Nanobody substitutions against NikR

The target is a bacterial transcription factor NikR nickel binding C-terminal domain-containing protein: MERRIGFVGIILENRESVEAVNHVLSGHSGMILARVGLPCREKGISVITLVVEATTDELGSLSGRLGKIAGVSVKSALAKDRK

The starting nanobody, numbered sequentially rather than by an antibody scheme, is: QVQLVESGGGLVQAGGSLRLSCAVSGRISSILIIGWFRQAPGKEREFVAGIIWLVGVTYVADSAKGRFTISRDNAKNSVYLQMDSLKPEDTALYYCAAILLSPTVTIGDPSDYDYWGQGTQVTVSS

Computed backbone of the complex, before any changes:
Amino acid sequence: MERRIGFVGIILENRESVEAVNHVLSGHSGMILARVGLPCREKGISVITLVVEATTDELGSLSGRLGKIAGVSVKSALAKDRK
Amino acid sequence: QVQLVESGGGLVQAGGSLRLSCAVSGRISSILIIGWFRQAPGKEREFVAGIIWLVGVTYVADSAKGRFTISRDNAKNSVYLQMDSLKPEDTALYYCAAILLSPTVTIGDPSDYDYWGQGTQVTVSS
């Protein structure tokens, strides 16, 4: 049950997914340290990176719920303890 | 209370390479993002590349994709911009900048950056 620093990368292929993504994130706000937006060159495509502090179970729950949303791709990882 | 010092700029022929360095000091534990921006005469500052300090995730602007690589060296508290296949269009003053930890930011928006270096000039001759 050890919480570690990690990230969740989210690609939204259309604007219709934004509300669904934001709803899921609001239910996981306790693990989210920062939400980093990226300027998107493609119309209708958005990229969000979350910096998280989470257990493996918490990360899996968030990633799984995000991945169920149509038009949303998710990549995530937890960092190794370096000290 | 974060200080940023760029180095590594210079004159280079088209097709050449340069590596810019950004030395970071002060309250490093507060940093969320280090980014590189550039500004050519008569143009607005534009995002080049950025790195999310804690997790090492990087982003590179479309104009530099495949040519520029951003990396960090945690032991030296430094961020590097490796610039390959340089073009005359890359000529600009290059700035290193930092965003402190904040709940919501945009990595390419200069208004979200709290600290800026003084810049290092890159000139690419044809």

All structures and changes in binding described here are computed predictions, not measurements.

1. With the starting nanobody as the baseline, what does P103S in CDR3 do? Result: It ranks about the same and is not kept. Both proline and serine hydrogen-bond to target R35 through the backbone, which probably makes the proline ring dispensable.

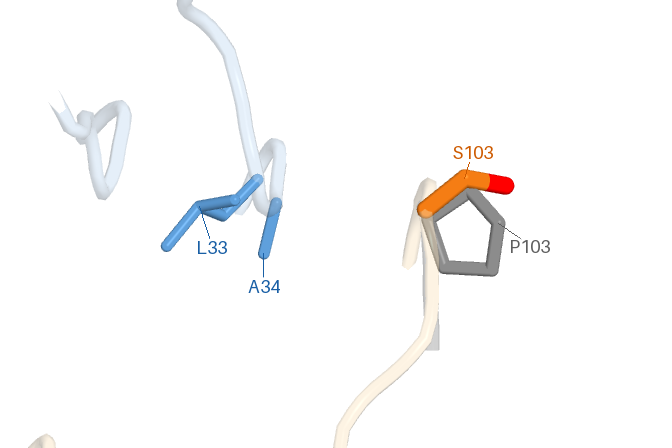
P103S near target L33 and A34, with the old side chain gray, the new one orange and target residues blue. Dashes in these pictures mark polar contacts in a single prediction; some don't hold up in repeat predictions, and the text doesn't count them.

2. How does P103I/V105F in CDR3 compare? Result: It ranks worse and is dropped. No reliable binding pose emerges. In the baseline, V105 packs against target V36 and forms backbone hydrogen bonds with target R35 and G37, like a paired β-strand. Phenylalanine may crowd this pairing, though either substitution could be responsible.

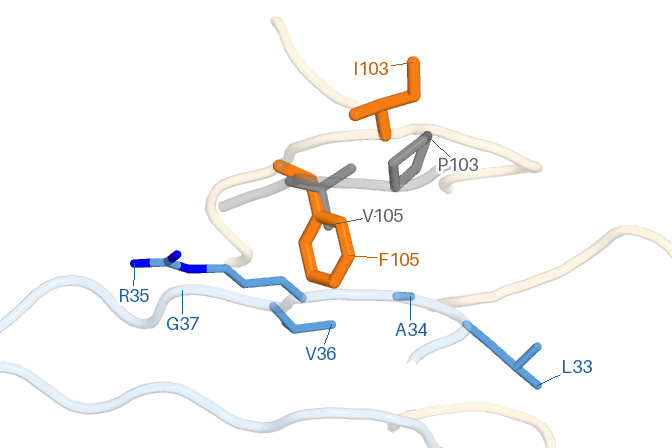
P103I/V105F overlaid on the baseline pose, with target L33 through G37.

3. What follows from T104E in CDR3? Result: It is a better predicted binder and becomes the baseline. Threonine only grazes target R35, whereas glutamate packs against it. The longer reach and a negative charge beside arginine plausibly both help.

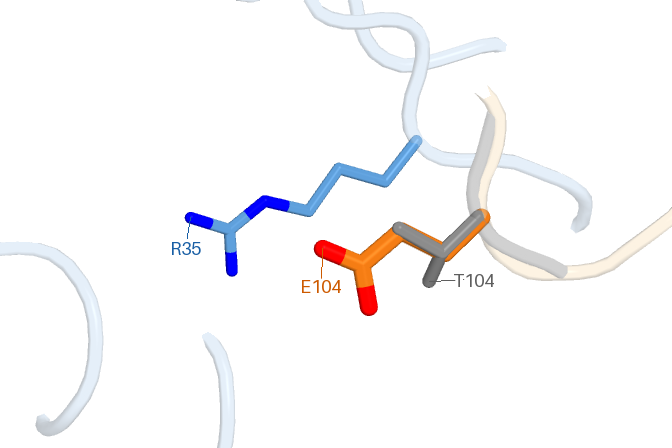
T104E beside target R35.

4. How does L101M/T106V/G108N in CDR3 fare? Result: Affinity is expected to rise, and all three carry forward. M101 rests on target L33, which leucine only brushed. V106 keeps threonine's contact with target P39, and N108 reaches target L38, where glycine had no steady contact. Binder Y59 and I107 also gain packing on target V47 and V36, respectively. Broader coverage may explain the gain, but no single substitution can be credited.

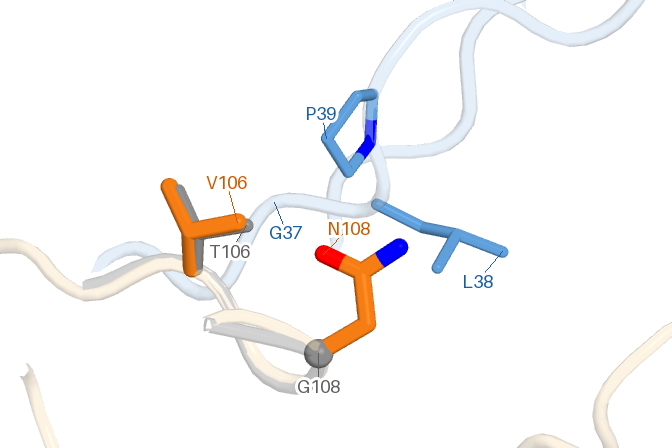
T106V/G108N with target G37, L38 and P39.

5. What is the effect of I33N in CDR1? Result: The variant is expected to be a far weaker binder and is discarded. I33 packs against target V36, while asparagine makes no lasting contact. Binder L32 picks up V36, apparently without compensating. This hydrophobic spot seems to need a nonpolar partner.

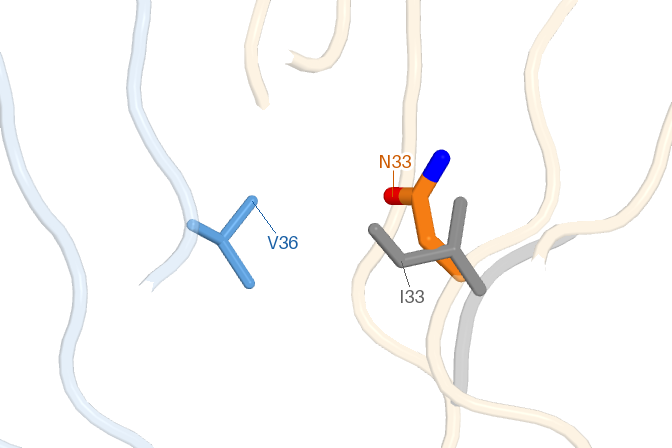
I33N near target V36.

6. What about Y59G/S102Y/V105I/I107T, spanning CDR2 and CDR3? Result: It ranks far worse, so the baseline stands. The pose is too uncertain to read. Glycine removes the Y59 side chain, which packs on target L38 and V47 and hydrogen-bonds to target T49. Threonine puts a polar group where I107 covers target V36 and L38. Either could be costly, as could the added bulk at 102 and 105.

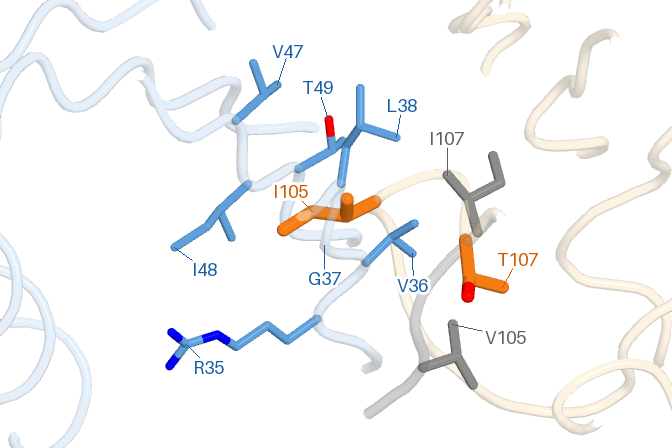
V105I/I107T overlaid on the baseline pose, with target R35 through L38 and V47 through T49.

7. Where does S102R/P103S in CDR3 rank? Result: It ranks better and is the new baseline. R102, like serine before it, only skims target L33 and A34, and S103 keeps the backbone bond to target R35. Binder V55 gains contact with target V51. Since P103S alone changed little in step 1, arginine is the likelier contributor, though its own contacts do not show why.

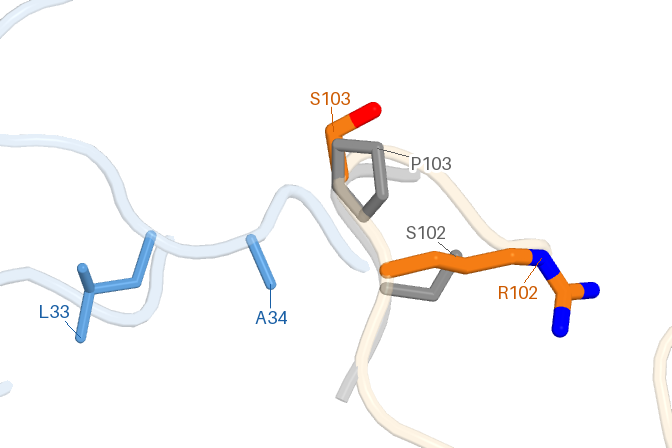
S102R/P103S near target L33 and A34.

8. What happens with V106A in CDR3? Result: It is a poorer predicted binder, and V106 stays. Alanine loses the packing on target P39 and merely grazes target G37. Both threonine and valine reach P39, so alanine is probably too short.

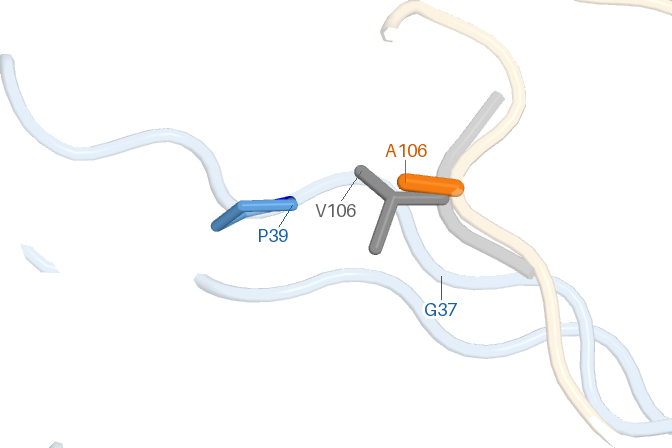
V106A with target G37 and P39.

9. How does L32F/S103E/I107R, in CDR1 and CDR3, compare? Result: A large drop in affinity is expected, and the set is rejected. No dependable pose is found. Arginine brings a charge to where I107 meets target V36 and L38, a plausible mismatch. Enlarging L32, which lies against target A34, or adding a charge at 103 may also contribute.

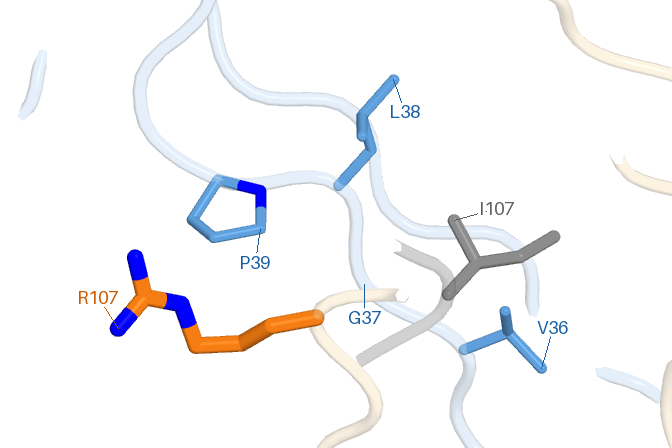
I107R overlaid on the baseline pose, with target V36 through P39.

10. What does V57T/E104Y/V105Y, in CDR2 and CDR3, do? Result: It ranks far worse and is not adopted. Its placement on the target is unresolved. It adds a hydroxyl where V57 packs on target F7 and T49, removes the acid beside target R35, and again puts a ring at 105. Each is a possible cause.

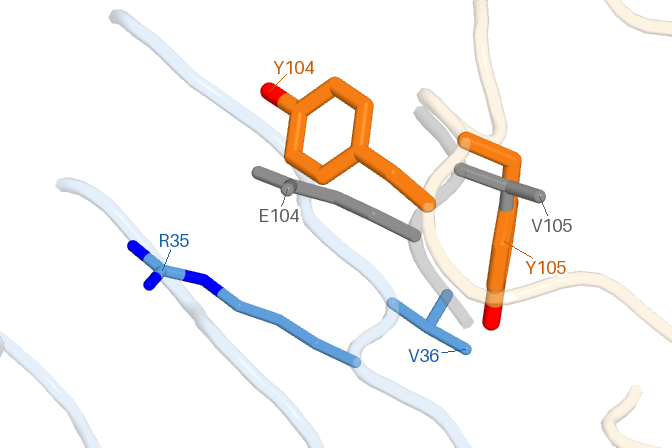
E104Y/V105Y overlaid on the baseline pose, with target R35 and V36.

11. What comes of M101P/E104D in CDR3? Result: This is a much poorer predicted binder and is set aside. D104 still packs against target R35, while P101 loses methionine's by now light touch on target L33 and A34. These small contact changes hardly explain the drop. Proline may distort the loop, or the shorter acid may sit less well.

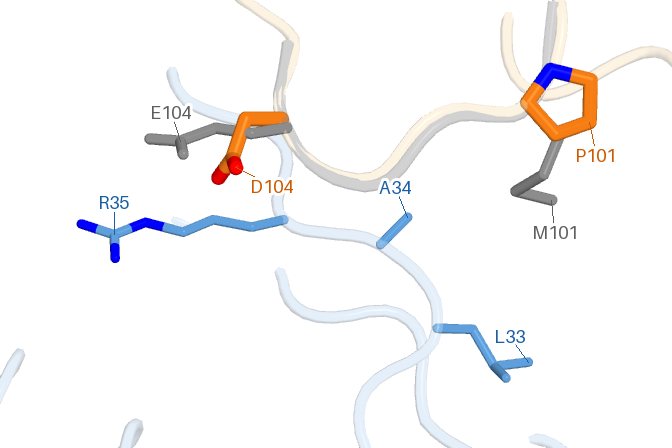
M101P/E104D with target L33, A34 and R35.

12. How does I52F/M101Y, in CDR2 and CDR3, fare? Result: It ranks far below the baseline, which is retained. The binding geometry is uncertain. I52 fits against target V36 and T49, where a rigid ring may lack room, but the effect of tyrosine at 101 cannot be separated out.

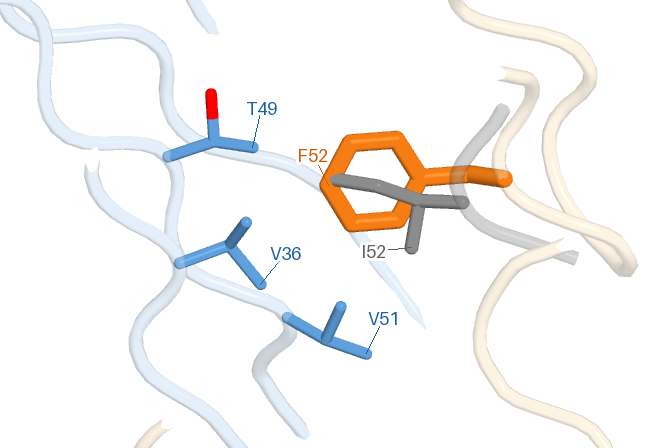
I52F with target V36, T49 and V51.

13. What about I33L/L54Y/I107L, one in each CDR? Result: The trio is expected to reduce affinity and is dropped. Both new leucines keep the isoleucines' contacts, including the backbone bond from 107 to target G37. Y54 rests on target K83, whereas L54 grazed target V51. Binder V55 loses V51, although binder D62 also escapes the like charge of target E42. Poorer packing around V51 is one possible reason.

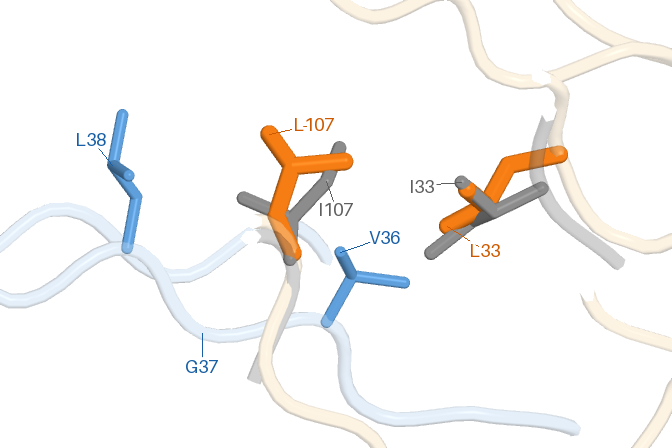
I33L/I107L with target V36, G37 and L38.

14. What is the effect of I28V/I33V/I34V/G56R in CDR1 and CDR2? Result: The variant is expected to be a stronger binder and becomes the baseline. V33 preserves the packing on target V36, while binder positions 28, 34 and 56 have no steady target contact before or after. Binder E104 now forms a salt bridge with target R35. The benefit may be indirect and cannot be assigned to one substitution.

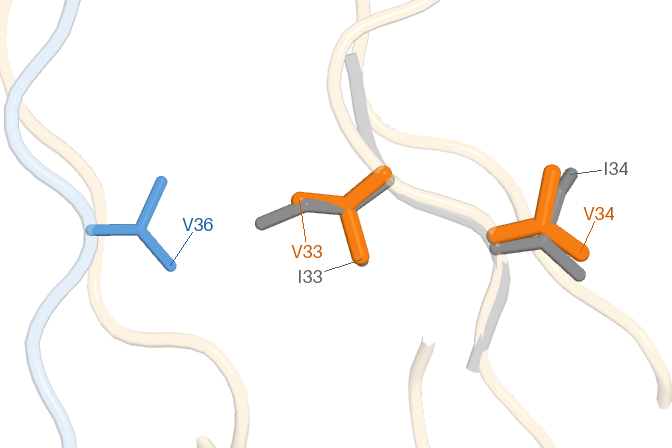
I33V/I34V near target V36.

15. What does R102Y in CDR3 do? Result: It ranks far worse, so R102 remains. Tyrosine loses arginine's faint contact with target L33 and A34, which seems too little to explain the fall. Arginine may instead support the loop's shape.

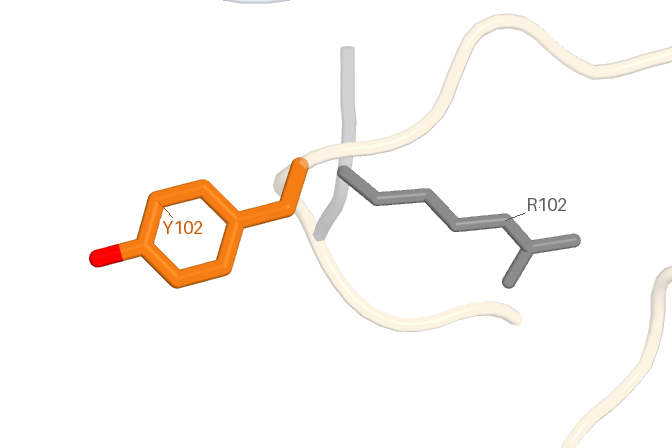
R102Y, with no target residue close enough to be drawn.

16. How does V57Y/V105M, in CDR2 and CDR3, compare? Result: Predicted binding is much weaker, and neither is kept. No trustworthy pose results. Both substitutions enlarge valines that sit against the target, V57 on F7 and T49 and V105 on V36, so crowding is a reasonable inference.

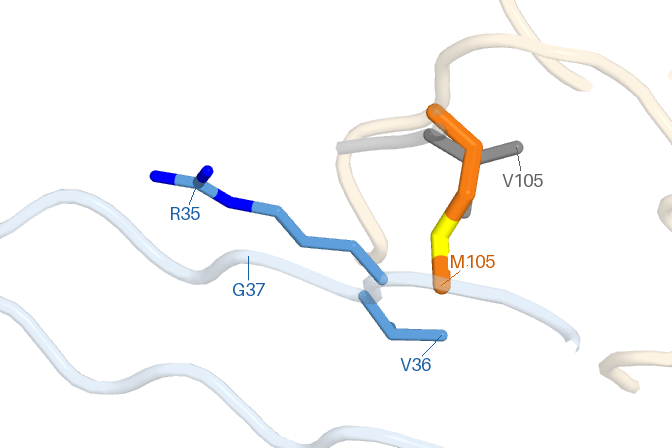
V105M overlaid on the baseline pose, with target R35, V36 and G37.

17. What follows from S103P in CDR3? Result: The ranking is essentially unchanged, and S103 stays. The backbone bond to target R35 persists, as in step 1. This supports R102 as the main source of the gain in step 7.

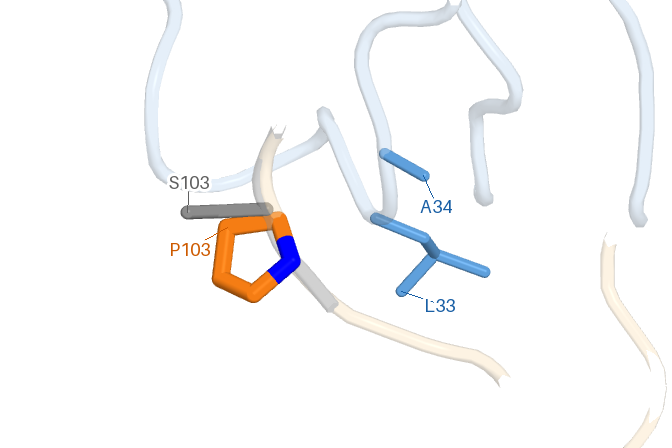
S103P near target L33 and A34.

18. How does L54M/I107P/N108Q, in CDR2 and CDR3, fare? Result: It is a far poorer predicted binder and is rejected. The complex has no well-defined pose. Proline lacks a backbone NH and could disrupt the pairing of 107 with target G37. The substitutions also alter N108, which sits on target L38, and L54, which brushes target I5 and V51.

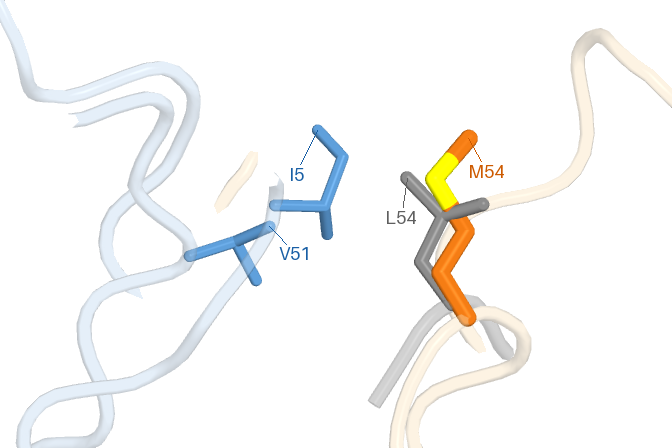
L54M overlaid on the baseline pose, with target I5 and V51.

19. What about V55Q/S103E/V105R/V106Q, in CDR2 and CDR3? Result: It ranks far worse, leaving the baseline in place. Its pose cannot be assigned with confidence. Three valines become long polar or charged residues: V55 on target G6, F7 and V51, V105 on target V36, and V106 on target P39. Lost hydrophobic packing is a likely cause, though E103 may contribute.

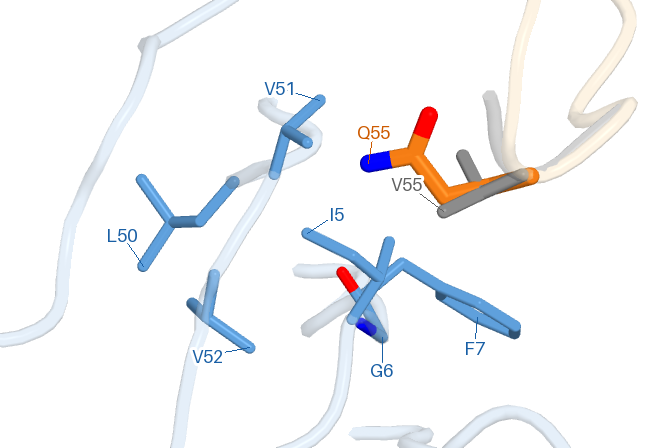
V55Q overlaid on the baseline pose, with target I5 through F7 and L50 through V52.

The best design is the baseline from step 14, carrying I28V/I33V/I34V/G56R/L101M/S102R/P103S/T104E/T106V/G108N. It ranks far better than the start, and its predicted interface is moderately confident.

Its sequence is: QVQLVESGGGLVQAGGSLRLSCAVSGRVSSILVVGWFRQAPGKEREFVAGIIWLVRVTYVADSAKGRFTISRDNAKNSVYLQMDSLKPEDTALYYCAAILMRSEVVINDPSDYDYWGQGTQVTVSS

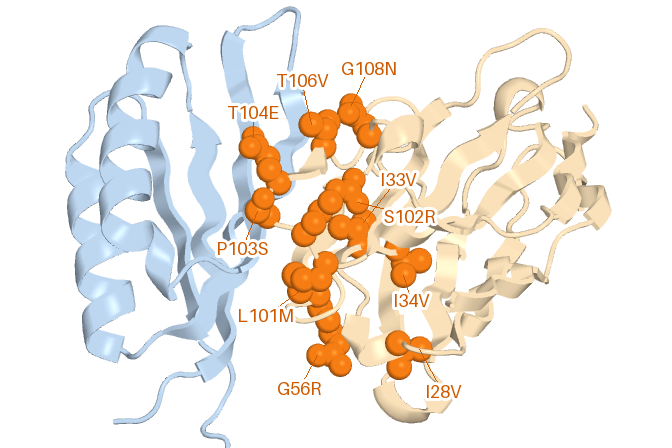
The final complex, with the target pale blue, the binder pale orange and side chains that differ from the start as orange spheres.

Against this target, the predictions favor a CDR3 that pairs with the strand from R35 to G37 through the backbones of binder 103, 105 and 107. Serine and proline serve equally at 103. The preferred side chains are glutamate at 104 for target R35, valine at 105 for target V36, valine at 106 for target P39, and isoleucine at 107 for target V36 and L38. Arginine is favored at 102 despite little direct contact.

CDR1 and CDR2 cover the neighboring, largely hydrophobic strands. The favored design uses aliphatic side chains at binder 32, 33 and 52 around target V36, and valines at 55 and 57 on target F7. Binder Y59 supplies both packing and a hydrogen bond to target T49.

The clearest things to avoid, each tested alone, are asparagine at binder 33, tyrosine at 102 and alanine at 106. The predictions also disfavor replacing V105 or I107, enlarging I52 or V57, and making the packed valines polar, although that evidence comes only from combined substitutions.